Engineer: Our target is an SMI1/KNR4 family protein from Vibrio, and the binder is a 72-residue minibinder. Which surface of the target does the binder cover at the start?

Target sequence: MDFESSLLDIHHLYGNQLSDELIEFFTAYAGSELSELEIELTVNYYGNITQQESLEKICSSREVIEIHQYLGFLEDYVVHFEISKDFVEAQHLYPVALSYDSLYLISLSGVHSGKVYHADNGDFGIGVVCNSLEDFKKLVGLL
Starting binder sequence: MSKEEFEERIEALFEELKKILDDPNGTKEEALKVIDKIAKLLYTLPKEERRKVVREEVQSRVVEPYIRKFKQ

Co-folded model of the target and the binder:
Amino acid sequence: MDFESSLLDIHHLYGNQLSDELIEFFTAYAGSELSELEIELTVNYYGNITQQESLEKICSSREVIEIHQYLGFLEDYVVHFEISKDFVEAQHLYPVALSYDSLYLISLSGVHSGKVYHADNGDFGIGVVCNSLEDFKKLVGLL
Amino acid sequence: MSKEEFEERIEALFEELKKILDDPNGTKEEALKVIDKIAKLLYTLPKEERRKVVREEVQSRVVEPYIRKFKQ
Repeated sequence: MDFESSLLDIHHLYGNQLSDELIEFFTAYAGSELSELEIELTVNYYGNITQQESLEKICSSREVIEIHQYLGFLEDYVVHFEISKDFVEAQHLYPVALSYDSLYLISLSGVHSGKVYHADNGDFGIGVVCNSLEDFKKLVGLL
Repeated sequence: MSKEEFEERIEALFEELKKILDDPNGTKEEALKVIDKIAKLLYTLPKEERRKVVREEVQSRVVEPYIRKFKQ
């Protein structure tokens, strides 16, 4: 029912913060399933713990909207405890991808604009995945 | 730590958080301190066991109630 209105809703949430590059990415890939991709990440929460993380899907517009409402918790938690200075400086986060237990977030502004982060849904571990949307596309096998 | 000890400790922390979130005078800072203890305890588990607790408990008992109280 609300499938076709989702880009307008995302513009309402993020306004002019979305780059043309990100809009093109969303238009081309939103909702795409990725083959059971696992990537190796270093989680910075309690030091540099290296682990495998799943990456299963590019967020649909519905998922972007739903995840947006929960980002306020994550930002409060990270800022309050200063778990990752890199993540704290990412003021406006856009969810680009997900798995069952992970979120992949791109920073829309600031000195880290374009960086892609991984955030664990339950233990709140934070890691840098890559430095740009283009690098992210290469990582997950998109053009 | 034994599985029974872990379950007792994390349940105690979930209950402590619930008390703060249900208390009209409960503060964001109090809640985040307990949430940090929950996260630290979760980090002692192997990845797949940690993910199971996240799936079954953390979203409903931590994240959703926090947002309902402090972000609305």

Analyst: It covers a patch rich in aromatic and acidic residues. Target residues Y70, F73, Y77, F81 and F124 offer rings, while E53, D76, D101 and D123 offer negative charge. Two binder helices do most of the work. On helix 2, L32 and I35 lie against the rings and K28 pairs with D76. On helix 3, V63, Y66 and I67 meet Y70, F73 or D76, while R50 and R51 reach the acids. The structures and the outcomes we discuss all come from computation, not from experiment, so whether any design truly binds is unknown.

Engineer: Start on helix 3, with V63F and Y66E together. What happens?

Analyst: The pair is predicted to bind worse, so the starting design remains the parent sequence. V63 touches target Y70 and F73, and Y66 touches F73 and D76, with an H-bond to D76. The model finds no reliable placement for the variant. E66 would put a negative charge near acidic D76, a likely problem, but F63 could also contribute.

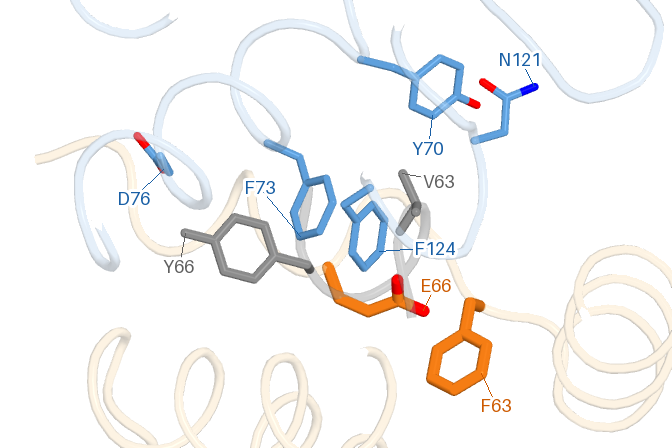
Close-up of V63F and Y66E on the parent pose, with the old side chains gray, the new ones orange, and target residues Y70, F73, D76, N121 and F124 blue. Dashes in these pictures mark polar contacts in a single prediction; the text follows the consensus of the predictions, so the two can differ.

Engineer: Now Q59K, V63A and Y66L in one design?

Analyst: Predicted affinity falls, and the parent sequence stays. In the parent, Q59 H-bonds to the backbone of target N121. Here the binder shifts, and none of the three new residues keeps a lasting contact. K28 and L32 also lose contacts, although K47 gains a salt bridge with D120. A63 and L66 offer less bulk or polarity than V63 and Y66, which may loosen the fit, but the three mutations can't be separated.

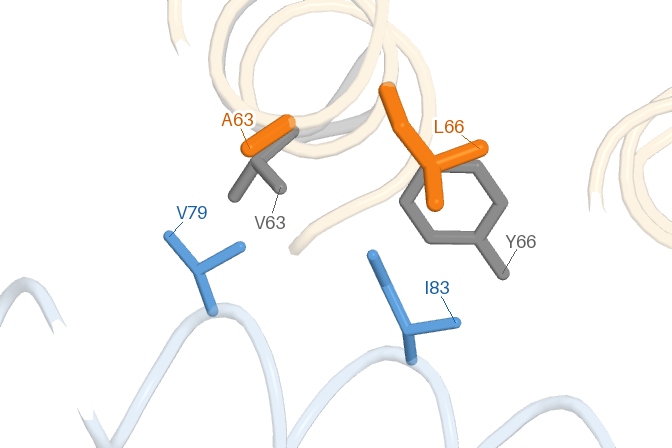
Close-up of V63A and Y66L, with the old binder laid onto the new pose and target residues V79 and I83 shown.

Engineer: On helix 2, what does D36E do by itself?

Analyst: It is predicted to be neutral, and it isn't carried forward. D36 H-bonds to target Y77 and rests against F81; E36 keeps only the F81 contact. The charge is unchanged, and the lost H-bond seems to matter little.

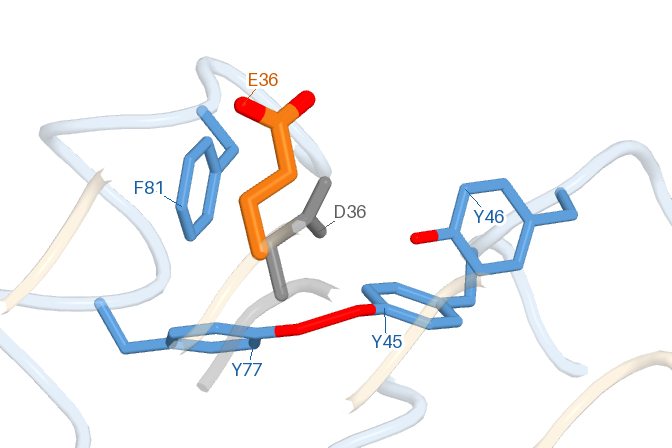
Close-up of D36E, with target residues Y45, Y46, Y77 and F81.

Engineer: Next, R50Q with V63N?

Analyst: This design is predicted to bind far more weakly, so the parent sequence is unchanged. R50 forms a salt bridge with target D123, which neutral Q50 can't do. N63 replaces a greasy side chain with a polar one beside Y70 and F73. Either loss could hurt, and the model gives no trustworthy pose to tell them apart.

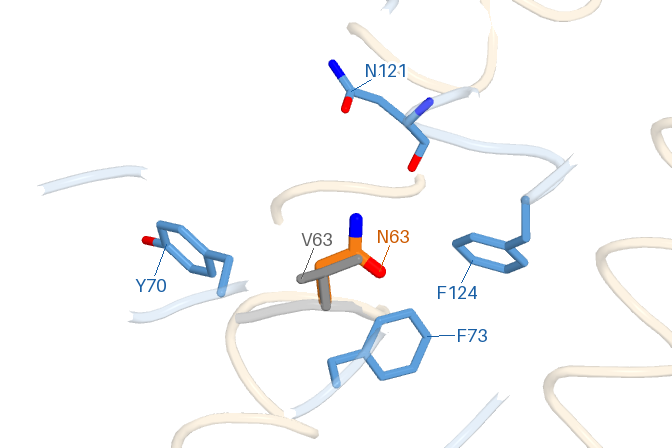
Close-up of V63N on the parent pose, with target residues Y70, F73, N121 and F124.

Engineer: And K28R with R50E?

Analyst: Predicted affinity drops sharply, and the parent sequence holds. K28 pairs with target D76, and R28 would keep that positive charge. E50 instead brings a negative charge towards D123, so repulsion there is the likelier trouble, though neither mutation is tested alone and the pose is unreliable.

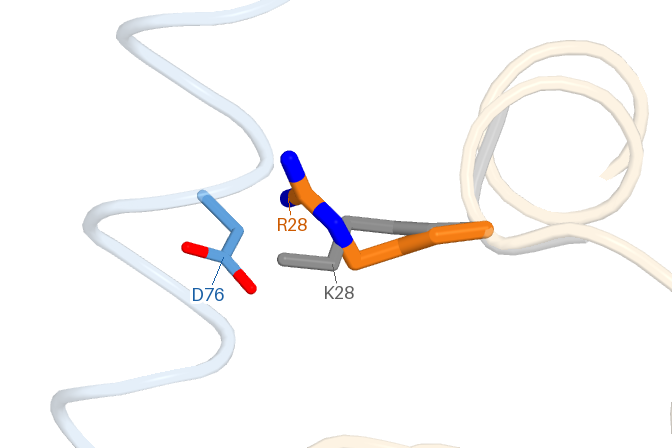
Close-up of K28R on the parent pose, with target residue D76.

Engineer: What about K33E, D36P and K71Y together?

Analyst: The trio is predicted to be neutral, so the parent sequence stays. K33 makes only a marginal contact with target F81, and E33 makes none that lasts. P36 still touches F81 but loses the H-bond to Y77. In the C-terminal loop, K71 has a salt bridge with D76; Y71 replaces it with an H-bond and adds another to the backbone of G72. Gains and losses may cancel, but the contacts can't prove it.

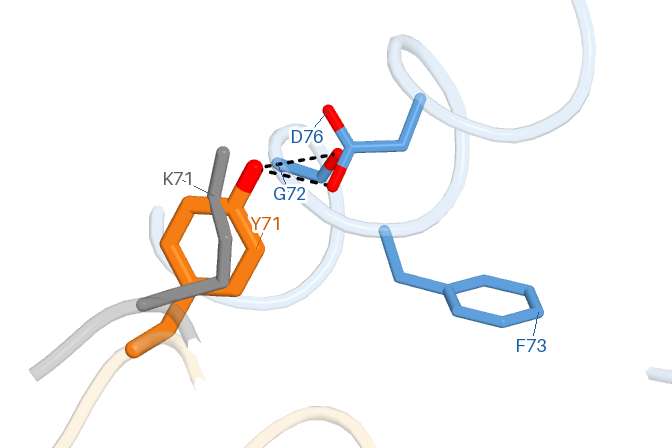
Close-up of K71Y, with target residues G72, F73 and D76.

Engineer: Then A39D and I67A, one on each helix?

Analyst: They are predicted to bind worse as a pair, and neither is kept. A39 sits against target F124, and I67 against Y70 and F73. D39 puts a charge by an aromatic ring, while A67 gives up greasy bulk. Both are plausible faults, but the model settles on no pose that would rank them.

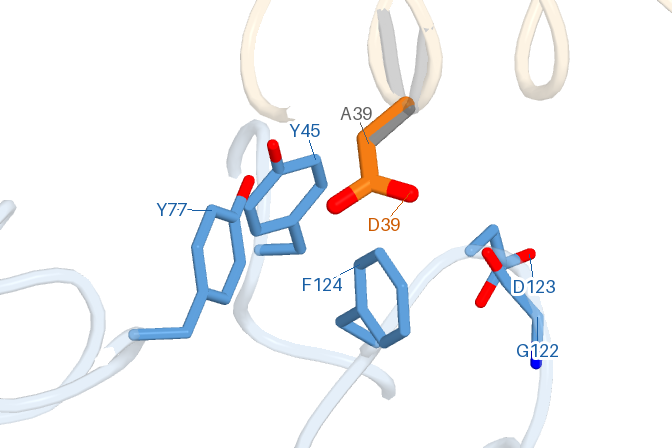
Close-up of A39D on the parent pose, with target residues Y45, Y77, G122, D123 and F124.

Engineer: How does Y66R with K71V fare?

Analyst: Predicted affinity decreases, leaving the parent sequence in place. Y66 combines ring contact with target F73 and an H-bond to D76, while K71 pairs with D76. R66 lacks the ring and V71 lacks the charge, so both may weaken this corner. The pose is too uncertain to say more.

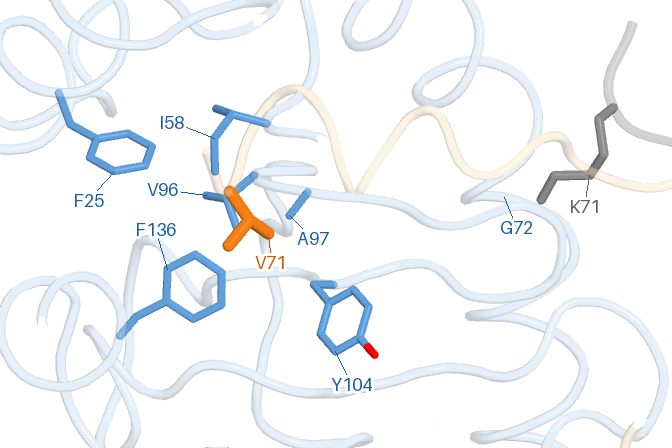
Close-up of K71V on the parent pose, with target residues F25, I58, G72, V96, A97, Y104 and F136.

Engineer: Take E29A, R50E and Q59Y next.

Analyst: The combination is predicted to be strongly deleterious, so the parent sequence stands. E29 only grazes target H80, so its loss should cost little. E50 again sets negative charge against D123, a reasonable suspect. Y59 can't be cleared either, since it replaces the residue that H-bonds to the backbone of N121, and no dependable pose emerges.

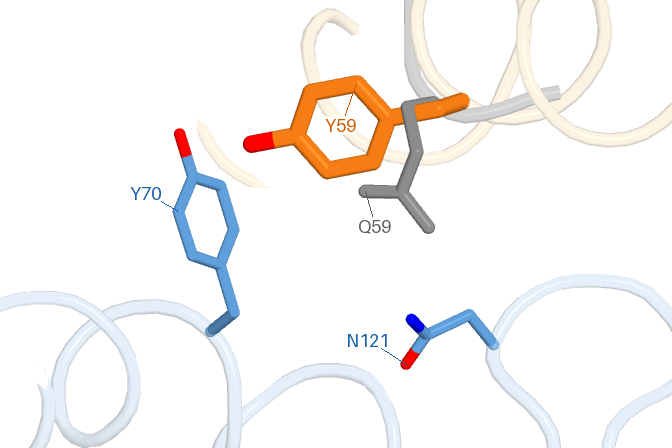
Close-up of Q59Y on the parent pose, with target residues Y70 and N121.

Engineer: And Q59H alone?

Analyst: It is predicted to bind better and becomes the parent sequence. Surprisingly, H59 loses the H-bond to target N121 and gains no lasting contact of its own. Elsewhere, binder Y43 gains an H-bond to D123 and R51 a salt bridge with D120. Those gains may explain the result, but how H59 brings them about isn't clear.

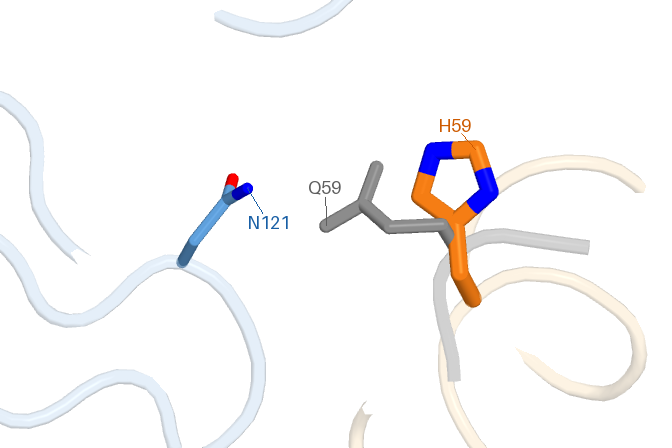
Close-up of Q59H, with target residue N121.

Engineer: With H59 in place, what does Y43H do?

Analyst: Taken alone, it is predicted to bind more weakly, so the parent sequence keeps Y43. H43 retains the H-bond to target D123 but loses contact with Y46. R51 also loses its salt bridges with E53 and D120. The smaller ring and the missing charge pairs both fit a weaker interface.

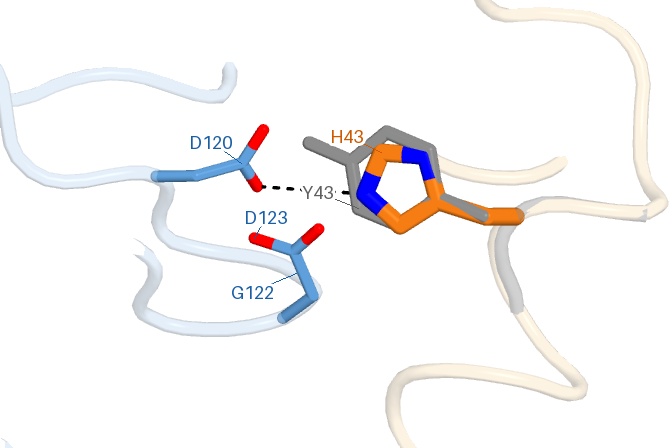
Close-up of Y43H, with the old binder laid onto the new pose and target residues D120, G122 and D123 shown.

Engineer: Now I35W, Y66E and I67Y together?

Analyst: Predicted affinity falls steeply, and none of them is carried forward. I35 touches target F73, Y77 and F124, while I67 lies against Y70 and F73. Larger rings at both sites may crowd that surface, and E66 again faces D76 with like charge. With no convincing pose, the blame can't be divided.

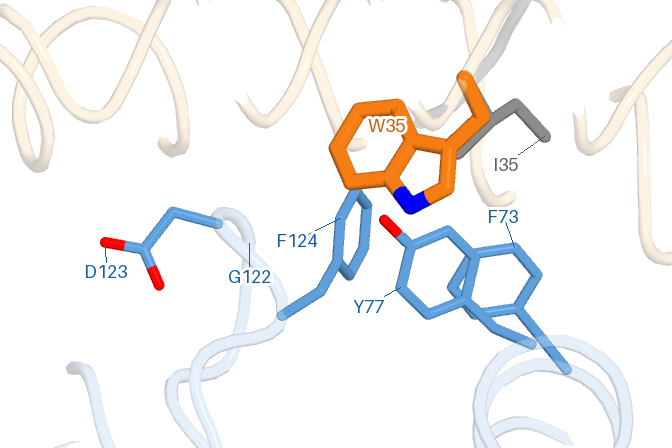
Close-up of I35W on the parent pose, with target residues F73, Y77, G122, D123 and F124.

Engineer: Y43H returns, this time with V63K and K71H. The outcome?

Analyst: The trio is predicted to bind more tightly and becomes the new parent sequence. H43 keeps its H-bond to target D123. K63 still lies along F73 and F124, and adds an H-bond to N121. H71 exchanges the salt bridge with D76 for an H-bond. R51 again loses its pairs with E53 and D120. Since Y43H alone did worse, the benefit probably comes from its partners, perhaps K63's mix of a long chain and a polar end, but that isn't isolated.

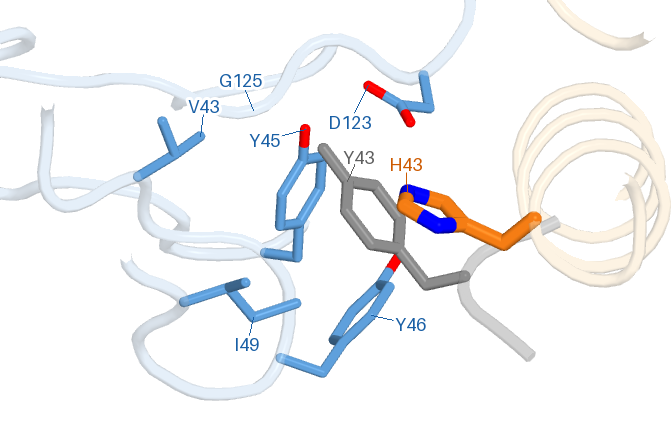
Close-up of Y43H, with target residues V43, Y45, Y46, I49, D123 and G125.

Engineer: In that background, how does Y66M do?

Analyst: It is predicted to bind much worse, and the parent sequence keeps Y66. This is a single mutation, so the effect belongs to position 66. M66 is greasy, but it has neither the ring that meets target F73 nor a group to H-bond with D76. Losing both probably explains the drop, though the model offers no firm pose.

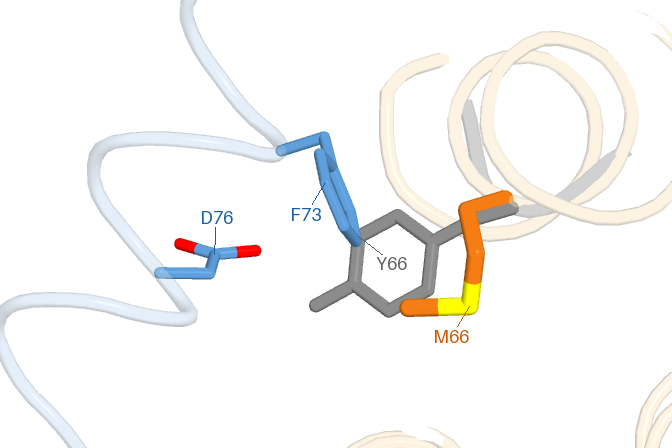
Close-up of Y66M on the parent pose, with target residues F73 and D76.

Engineer: And I67Y alone?

Analyst: Predicted affinity falls by a large margin, so I67 stays in the parent sequence. I67 nestles among target Y70, G72 and F73. Y67 is bulkier and more polar, which probably suits that space poorly, but without a reliable pose this remains an inference.

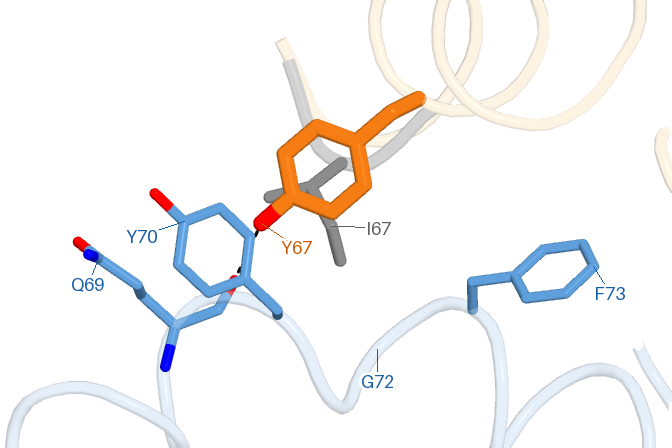
Close-up of I67Y, with target residues Q69, Y70, G72 and F73.

Engineer: Does K63Q change anything?

Analyst: Yes, it is predicted to be deleterious, and K63 is retained. Q63 still touches target F73 and F124, but the H-bond to N121 disappears. The shorter, uncharged side chain probably can't do both jobs.

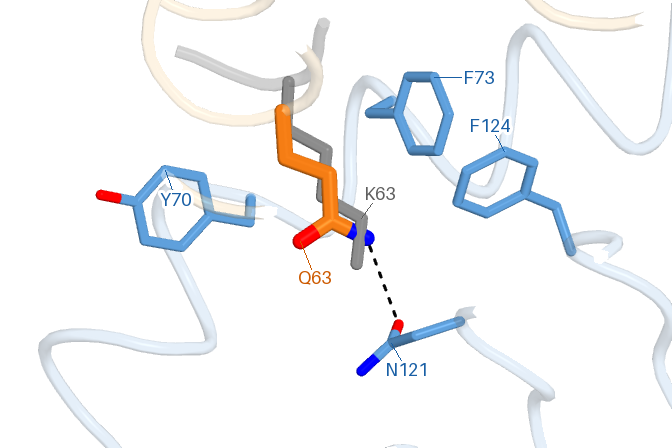
Close-up of K63Q, with target residues Y70, F73, N121 and F124.

Engineer: What about D36H with E56D?

Analyst: Predicted affinity rises, and this design becomes the parent sequence. D36 H-bonds to target Y46 and Y77 and touches F81. H36 keeps the H-bond to Y77 and now lies against Y46, Y77 and F81. Its ring suits an aromatic neighborhood. Neither E56 nor D56 holds a lasting contact, so D36H is the likelier source, though the two aren't tested apart.

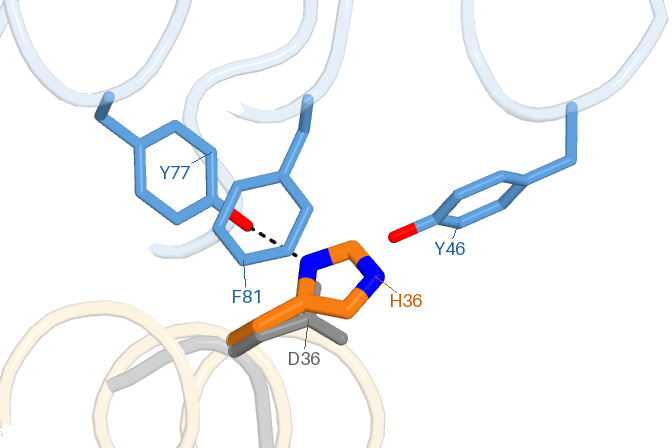
Close-up of D36H, with target residues Y46, Y77 and F81.

Engineer: So which design finishes best overall?

Analyst: That last one, which carries D36H, Y43H, E56D, Q59H, V63K and K71H. It is predicted to bind far better than the starting design, with a confident modelled interface.

Final binder sequence: MSKEEFEERIEALFEELKKILDDPNGTKEEALKVIHKIAKLLHTLPKEERRKVVRDEVHSRVKEPYIRKFHQ

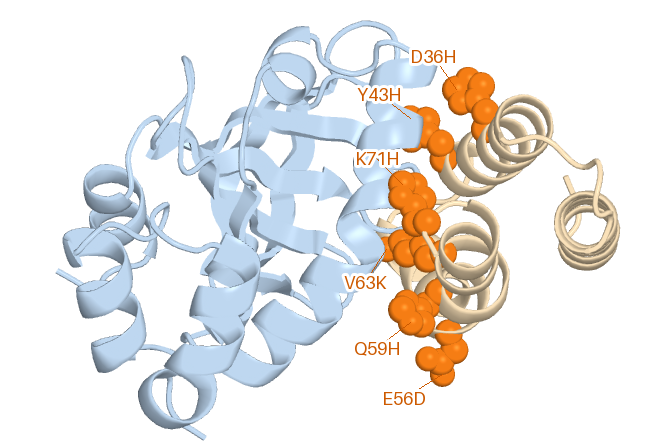
The whole final complex, with the target pale blue, the binder pale orange, and the side chains that differ from the start as orange spheres.

Engineer: What does this target want from a binder?

Analyst: The predictions favor greasy side chains against the target's rings, with polar or positive groups reaching its acids. Y66 is the clearest case: the predictions favor a residue that offers both a ring to F73 and an H-bond to D76, and every replacement tried there did worse, M66 on its own. Position 67 favors isoleucine; tyrosine fails alone, while alanine was tested only alongside A39D. L32 and I35 supply more greasy contact, though L32 was never varied.

Position 63 favors a long chain with a polar end, since K63 beats Q63 directly. Position 36 tolerates change and seems to favor histidine among Y46, Y77 and F81. H59 helps for reasons the contacts leave open, and H43 did well only in company.

For charge, K28 pairs with D76, K47 with E53 and R51 with D101 in the final model. Avoid negative charge at position 50, facing D123, and at position 66, facing D76. Both warnings rest on combined mutations, so they are strong suspicions, not isolated effects.